The starting design is a helical minibinder of 63 residues that lays its first and third helices against a helical face of phosphoribosyl-ATP pyrophosphatase from Burkholderiales.

Target sequence: MSAHPPLTGPDVLAHLGEVVAQRRDEGEPDKSYVAKLFSKGLDHILKKVGEEATEVVLAAKDGDPQKLVYEVADLWFHSIVALAALKVEPGQVLAELARREGLSGLEEFAARSRPQATPQPATDTAPPPSA

Starting binder sequence: MTQAEIAKELYRIFKYLKRNKDDLSDDDFDRYNRRLDRIALGADPSLKYSIGLIKFNIKLWRQ

Structure prediction before any mutation:
């Protein structure tokens, strides 16, 4: 994983996406880890995602929070690489997560095909939007 | 081994295997698969699941 500048708050994923896309487009595999991942192709990138997901599971079972943070960061990073390989920006994933939070509240209110909505004031306070 | 000791050992095994996968022989992978099988005898269901994930990655690497 390449070094990245100090990142602030909620912009970290967008910035990582921009850096990853730049390295994809520059195509200099001898000069960056990300560029090397792209040179090896989508199947290789997807295998990295699976490996990092396995490390997340193992780190969680080990019970060391610092190890878990490191492995989740690696999983998120390689997920961003996979998105970039298919020309998808991290913001599109965040928009989908935001949509699910909004729909969860609406679905609790209106739907009968899944758990039915509670009164709208209760939806605003509990339970939290589902992911 | 306790479940906590098994969990720690599985993390260490996978980090090692991932780091060295390009240098390990088929005999090395067979030896680790047998070690994982032995660990599984004492592992609870969730750690057996973790062992399954490790073995799946080994299988993908060997293709």
């Amino acid at each position: 994983m390449s070094a990245h500048p100090p990142l602030t708050g909620p912009d970290v994923l967008a910035h990582l996406g921009e850096v990853v896309a730049q390295r994809r487009d520059e195509g200099e595999p001898d000069k960056s880890y990300v560029a090397k991942l792209f040179s090896k192709g989508l199947d290789h990138i997807l295998k990295k995602v699976g490996e990092e997901a396995t490390e997340v599971v193992l780190a969680a079972k080990d019970g060391d929070p610092q190890k878990l943070v490191y492995e989740v960061a690696d999983l998120w990073f390689h997920s961003i690489v996979a998105l970039a390989a298919l020309k998808v920006e991290p913001g599109q994933v965040l928009a989908e997560l935001a949509r699910r939070e909004g729909l969860s509240g609406l679905e609790e209110f209106a739907a009968r095909s899944r758990p039915q909505a509670t009164p709208q004031p209760a939806t605003d306070t509990a339970p939290p939007p589902s992911a | 081994m306790t479940q906590a000791e098994i969990a720690k050992e599985l993390y260490r095994i996978f980090k090692y295997l991932k780091r060295n996968k390009d240098d390990l022989s088929d005999d090395d992978f067979d030896r680790y698969n047998r070690r994982l099988d032995r660990i599984a005898l004492g592992a609870d269901p969730s750690l057996k699941y973790s062992i399954g994930l490790i073995k799946f990655n080994i299988k993908l690497w060997r293709q």

All the structures and binding effects described here are computational predictions, and none is a measurement.

On binder helix 1, Y11 lies against the target's L58, A59, K67 and E71, hydrogen-bonding to the last, while F14 covers T54, E55 and L58. The binder's K15 forms salt bridges with target E55 and E71, and its K18 with E52 and E55. From helix 3, L53 and I54 meet the target's V57 and L58, and N57 and W61 hydrogen-bond to its T54 and E51. The binder's A7, S46 and L47 gather around target K61.

Each trial makes replacements in the parent, the best design so far, and is judged against it.

Trial 1 makes N20→H, and the predicted change in binding is essentially none. Neither side chain at this helix 1 position keeps up any contact with the target, so the swap has little to act on. The parent stays.

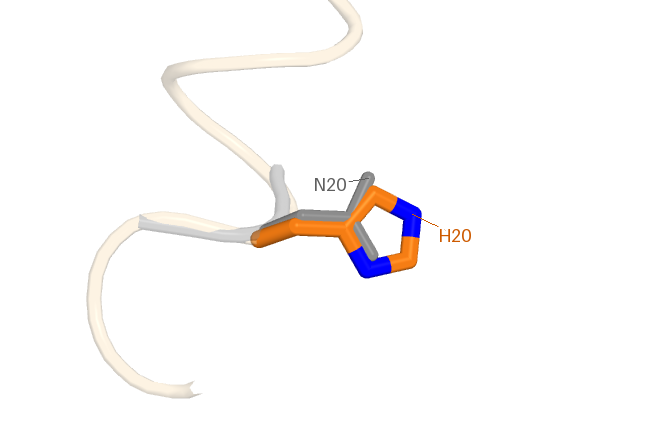
N20→H, with the old side chain gray and the new one orange; target residues, blue in these close-ups, are too distant to appear here. These views use one predicted model apiece and draw its polar contacts as dashes; the discussion ignores those that don't recur across predictions.

For L10→W + Y11→N + S50→G in trial 2, the computed outcome is a heavy loss. The variant cannot be placed reliably on the target, so only the old contacts guide us. Asparagine probably cannot cover the patch that Y11 occupies. The binder's L10 and S50 only graze the target, but a bulky tryptophan or a helix-loosening glycine could also do harm.

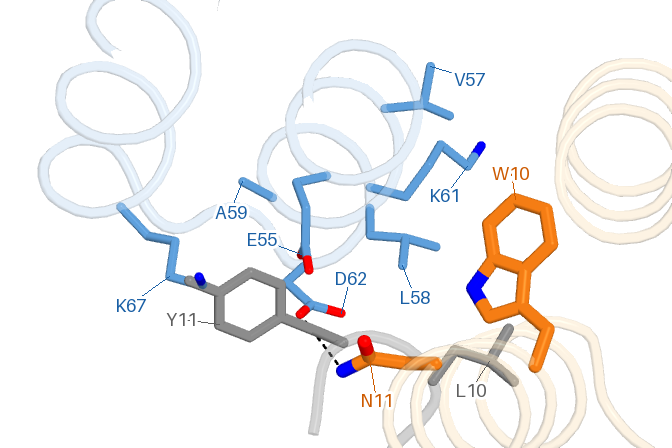
Y11→N and L10→W near target L58, A59, K61, D62 and K67.

Once L60→V is made in trial 3, the binder is predicted to grip more tightly than the parent. On helix 3, leucine only brushes the target's K47, whereas valine settles against it. Lysine has a long hydrocarbon stem beneath its charge, and the compact, branched valine may simply fit it better. This variant becomes the parent.

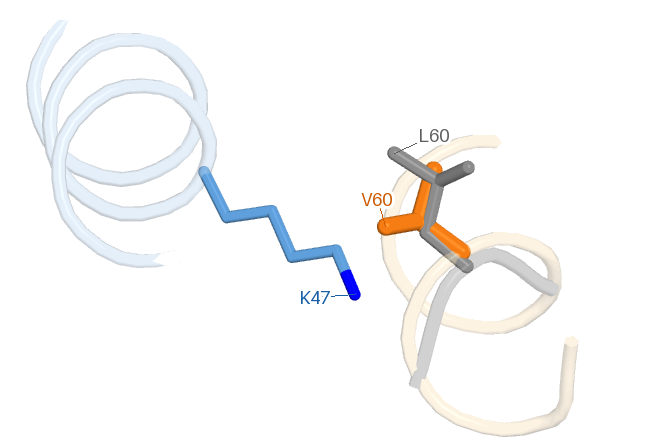
L60→V beside target K47.

With F14→I + L47→A installed, trial 4 gives a far inferior binder in the prediction, with no trustworthy bound arrangement. Both replacements shrink a contacting side chain: F14 spans target T54, E55 and L58, and L47 leans on target K61. Lost nonpolar coverage is a plausible cause, though the share of each is unknown.

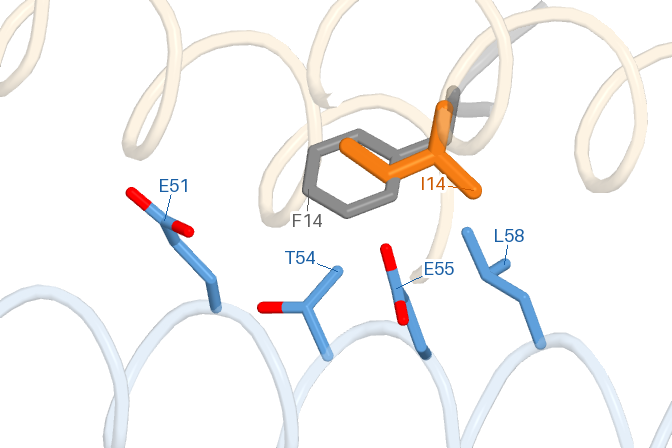
F14→I facing target E51, T54, E55 and L58.

The K8→N + K15→N variant of trial 5 is expected to lose much affinity. In the parent, K8 on helix 1 forms a salt bridge with target D62, and K15 pairs with E55 and E71. The asparagines hydrogen-bond to D62 and E55, but the charge pairing is gone, along with the link from position 15 to E71. Neutral hydrogen bonds appear to be poor substitutes on this acidic surface.

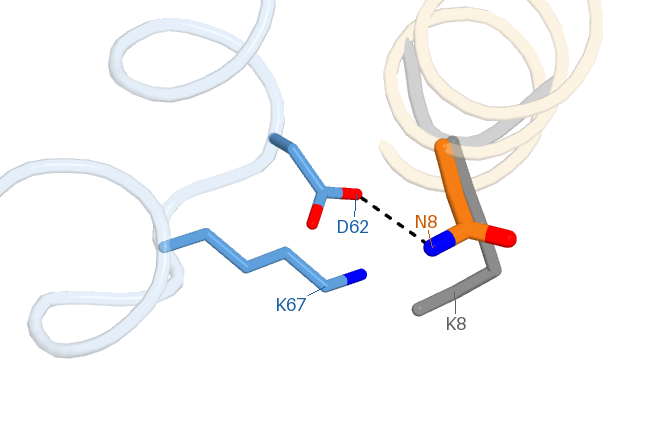
K8→N with target D62 and K67.

Trial 6 tries L41→E, and predicted binding hardly changes. The position lies on helix 2 and has no lasting target contact as either residue, which probably explains why even a new charge passes unnoticed. The replacement is not kept.

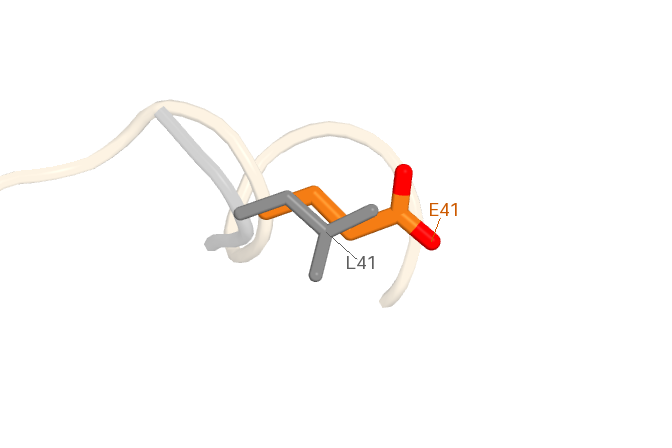
L41→E, with no target residue near enough to draw.

In trial 7, Y11→A + K15→Q comes out as a large predicted loss. Alanine merely skims target L58 and D62, giving up the tyrosine's broad contact and its hydrogen bond to E71. Glutamine finds no regular partner where lysine bridged E55 and E71. Shape and charge complementarity go together, so either may be responsible.

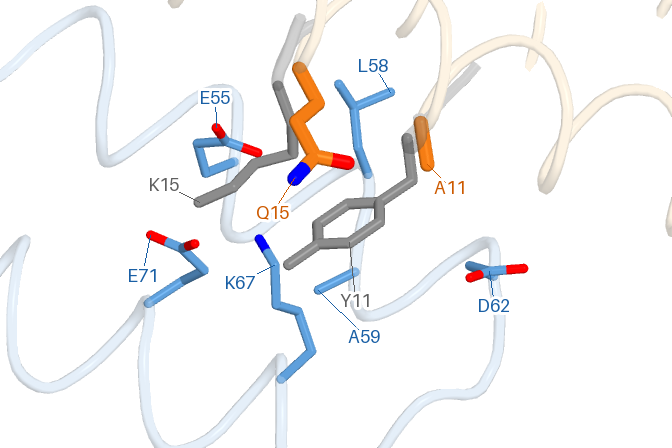
Y11→A and K15→Q opposite target E55, L58, A59, D62, K67 and E71.

After S50→A in trial 8, the modelled grip is looser than the parent's. Serine on helix 3 lightly touches target V57, L58 and K61, and alanine keeps only the faint contact with V57 and L58. Elsewhere the binder gains contacts, including L10 against target L58 and a salt bridge from D44 to target K61. The contacts do not explain the decline, and the parent stays.

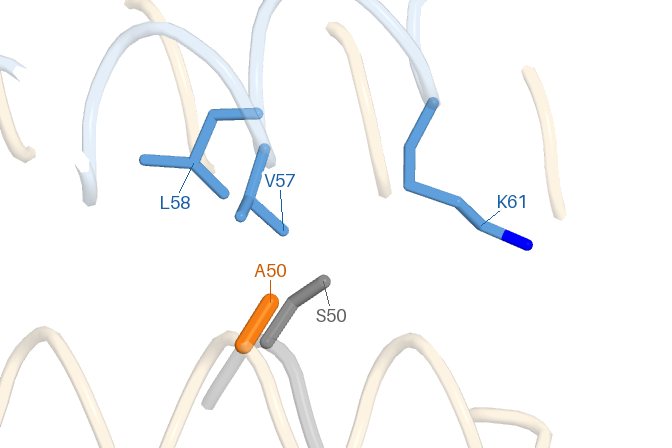
S50→A near target V57, L58 and K61.

Trial 9 installs E9→A + Y32→W and yields a binder predicted to be superior. Neither position, on helices 1 and 2 respectively, engages the target before or after, so the contacts offer no explanation. An effect on the binder's own fold or overall charge is conceivable. Both replacements pass into the new parent.

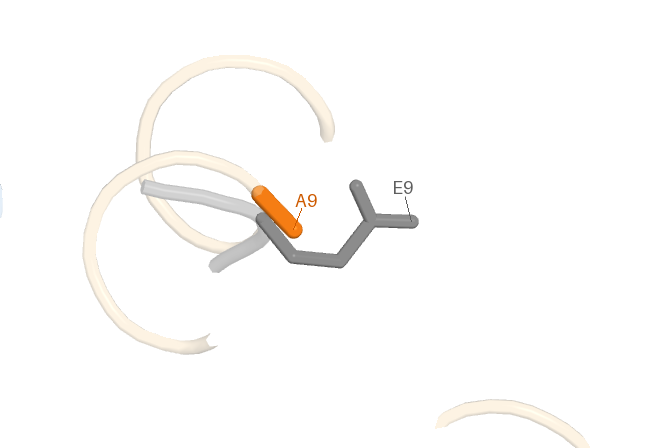
E9→A, with no target residue within drawing range.

Trial 10's variant, A7→E + N57→I, suffers a steep fall in computed affinity and has no dependable placement. Isoleucine cannot make the side-chain hydrogen bond that N57 offers target T54. Glutamate might seem a natural partner for target K61, but it may be too large for the spot where A7 nestles against that lysine.

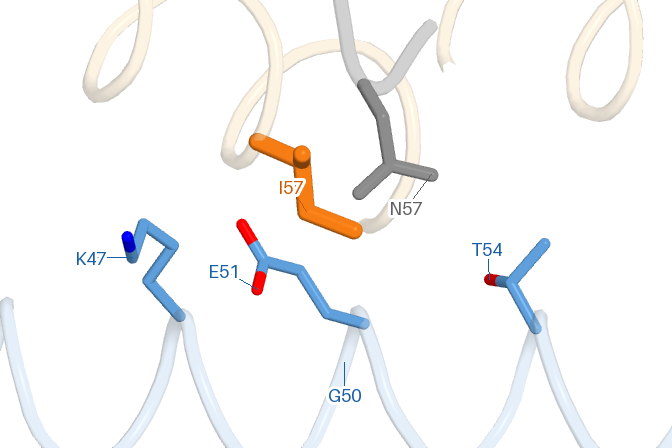
N57→I with target K47, G50, E51 and T54.

With Y11→H + K15→R in trial 11, predicted binding decreases. Histidine retains contact with target L58, A59 and K67, but hydrogen-bonds to E55 and D62 instead of E71. Arginine keeps the salt bridge to E71, loses the one to E55, and comes close to the target's positive K67. Keeping a ring and a charge seems insufficient when their partners shift.

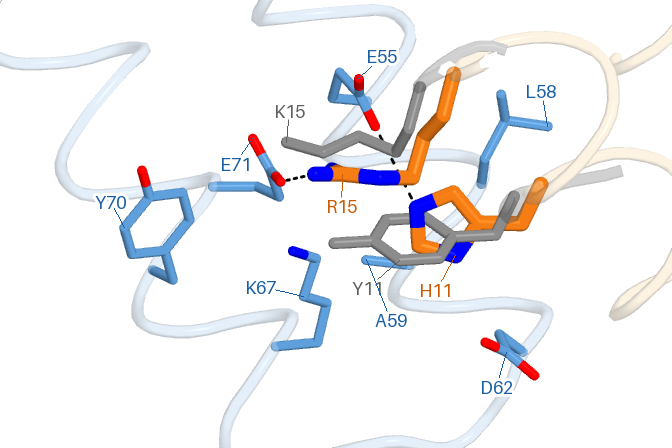
Y11→H and K15→R among target E55, L58, A59, D62, K67, Y70 and E71.

The modelled result of A7→Y + K18→Y + V60→D, trial 12, is a severe loss, and where the variant would sit is uncertain. Tyrosine at 18 cannot reproduce the salt bridges to target E52 and E55, while tyrosine at 7 may crowd target K61. Aspartate at 60 offers target K47 an opposite charge but removes the valine's nonpolar surface. Any of these could contribute.

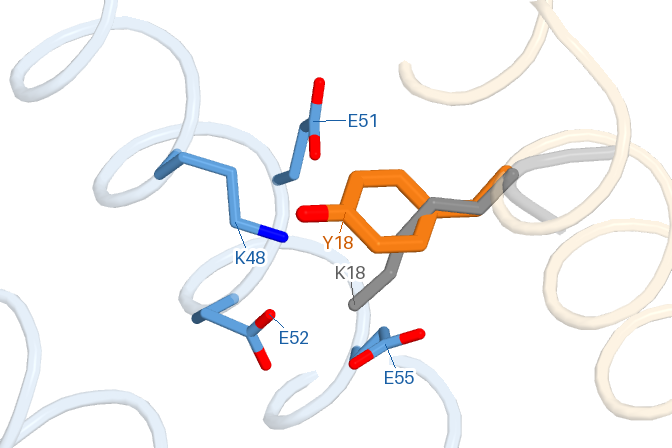
K18→Y, with the variant laid onto the earlier design's pose, near target K48, E51, E52 and E55.

Given Y11→L + Y49→F in trial 13, the binder is expected to hold on far more loosely. Leucine contacts target L58 and D62 but leaves A59, K67 and E71. On helix 3, phenylalanine loses the marginal touch that Y49 had with target V57. A new salt bridge from binder K21 to target E51 does not rescue the design. The larger contact change is at 11, suggesting that hydrophobicity alone is not enough there.

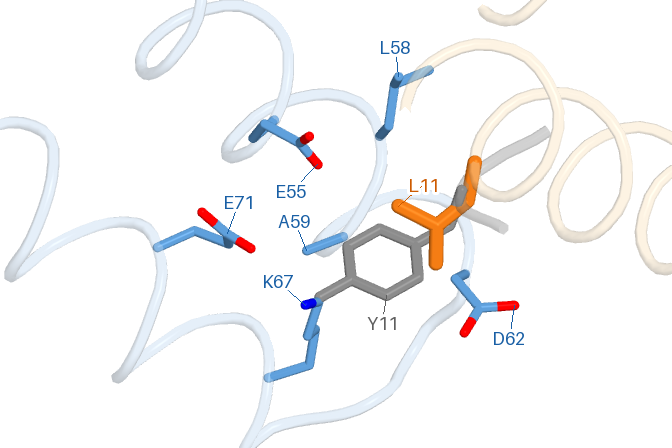
Y11→L facing target E55, L58, A59, D62, K67 and E71.

Carrying only N57→S, the design in trial 14 is predicted to be a much poorer binder, with no convincing fit to the target. Here the effect belongs to one position. Serine can form hydrogen bonds, but it is shorter than asparagine and may not reach target T54. Together with the isoleucine in trial 10, this suggests that the site needs both polarity and the right length.

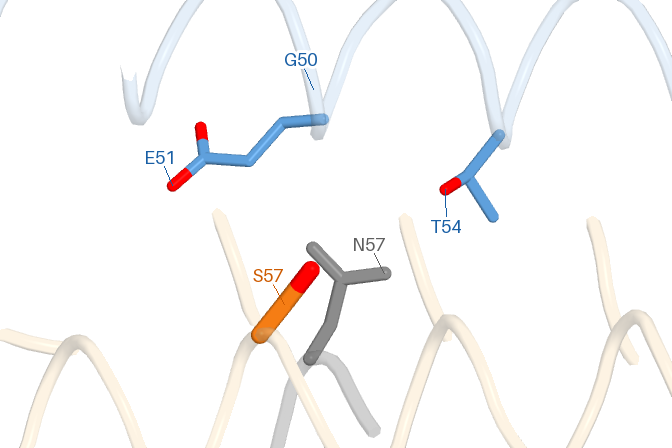
N57→S beside target G50, E51 and T54.

The K8→A + F14→W variant in trial 15 gives up a great deal of predicted affinity. Alanine loses the salt bridge to target D62. Tryptophan keeps the phenylalanine's partners and adds target E51, but the binder's Y11 loses its hold on E71 and its K18 no longer rests against E51. The bigger ring may displace its neighbours, although its effect cannot be separated from the missing charge.

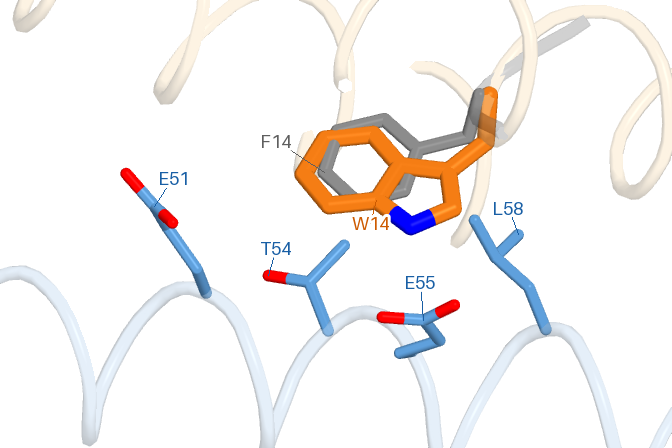
F14→W, with the old binder laid onto the new pose, against target E51, T54, E55 and L58.

Trial 16 combines Y11→E + K18→T + S50→V, and computed binding drops sharply, leaving no credible model of the complex. Glutamate replaces the ring with a negative charge near target E71, and threonine removes the charge that paired with E52 and E55. Both look ill suited to an acidic face. What valine does at 50 is unresolved.

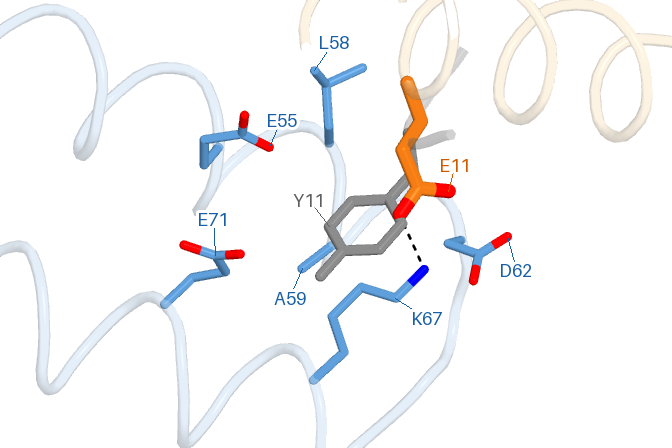
Y11→E near target E55, L58, A59, D62, K67 and E71.

For K15→Q + K18→R in trial 17, the prediction is a major loss. Arginine preserves the contacts of K18 and adds a salt bridge to target E51, while glutamine only just reaches E55 and E71. The lost charge at 15 is the likelier cause, in keeping with trials 5 and 7, but arginine is never tested alone.

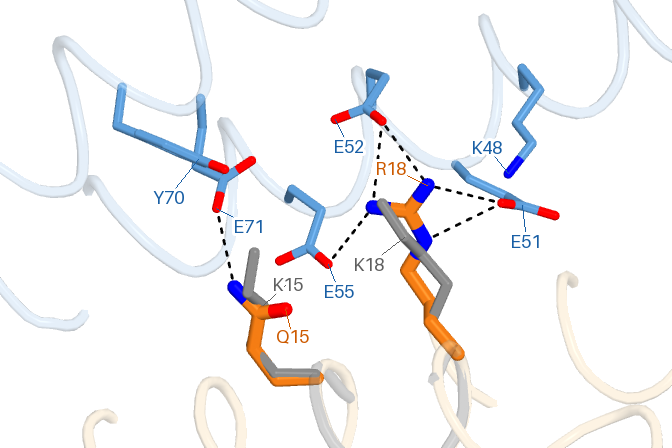
K18→R and K15→Q with target K48, E51, E52, E55, Y70 and E71.

Once P45→A + L47→N + S50→A are made in trial 18, the predicted grip tightens. All lie on helix 3. Position 45 stays clear of the target, N47 hydrogen-bonds to target K61 where leucine merely leaned on it, and A50 now sits against that same lysine. The binder's K8 also gains a hydrogen bond to the backbone of target D62 and is no longer close to the like charge of K67.

Recall that S50→A alone lowered predicted binding in an earlier parent. Its surroundings may matter, or its companions may outweigh a cost. All three replacements are carried forward.

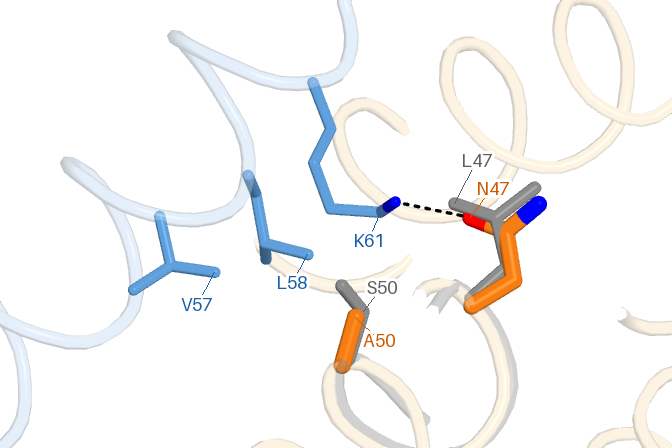
S50→A and L47→N beside target V57, L58 and K61.

With N20→H + L24→M, trial 19 produces a binder modelled as inferior. Neither helix 1 position 20 nor loop position 24 holds a target contact before or after, so the interface supplies no reason. N20→H was neutral in trial 1, which points tentatively to the methionine or the combination. The parent stays.

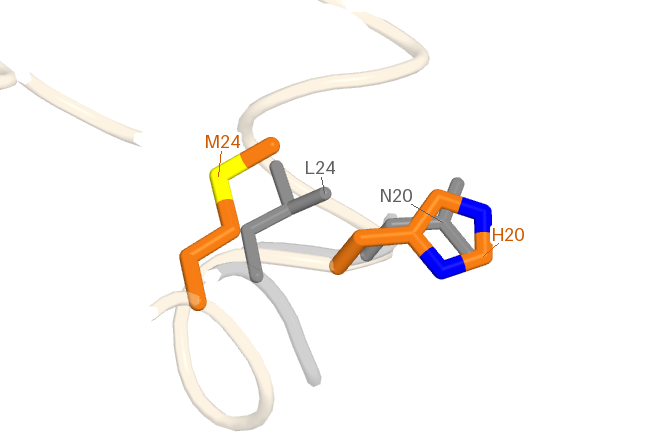
N20→H and L24→M, with no target residue close enough to show.

The best design overall is that of trial 18, carrying E9→A + Y32→W + P45→A + L47→N + S50→A + L60→V. It is predicted to bind far better than the starting design, and its interface is modelled with confidence.

Final binder sequence: MTQAEIAKALYRIFKYLKRNKDDLSDDDFDRWNRRLDRIALGADASNKYAIGLIKFNIKVWRQ

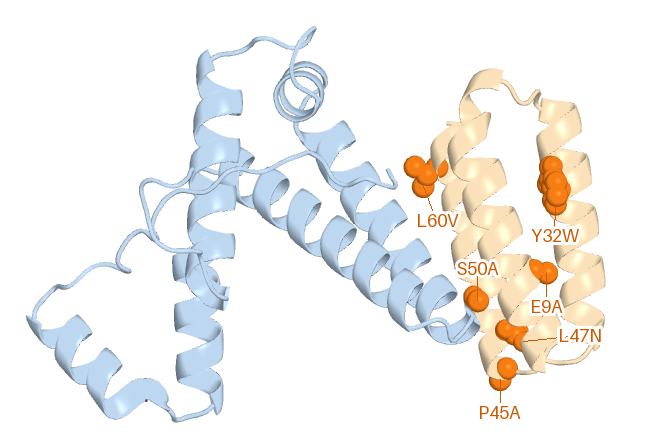
The whole final complex, with the target pale blue, the binder pale orange and the side chains that differ from the start as orange spheres.

Against this target, the predictions favor a binder that covers the nonpolar patch at V57, L58 and A59 and answers the surrounding acids with positive charge. On helix 1, that means tyrosine at 11, reaching from target L58 to E71, and phenylalanine at 14. It also means lysines at 8, 15 and 18, paired with target D62, E55 and E71, and E52 and E55 respectively. These preferences rest on combined replacements, so their individual weights are uncertain.

On helix 3, single replacements support asparagine at 57 for target T54 and valine at 60 for target K47. Target K61 is best served by small or neutral polar residues, namely the binder's A7, S46, N47 and A50 taken as a set. The binder's L53, I54 and W61 complete the interface but are never varied.

The predictions argue against giving up the tyrosine at 11, neutralising the lysines, resizing the side chain at 14, enlarging the one at 7, or shortening the one at 57 or making it nonpolar. They also caution against judging by added contacts alone, since several variants gain new ones and still lose predicted affinity.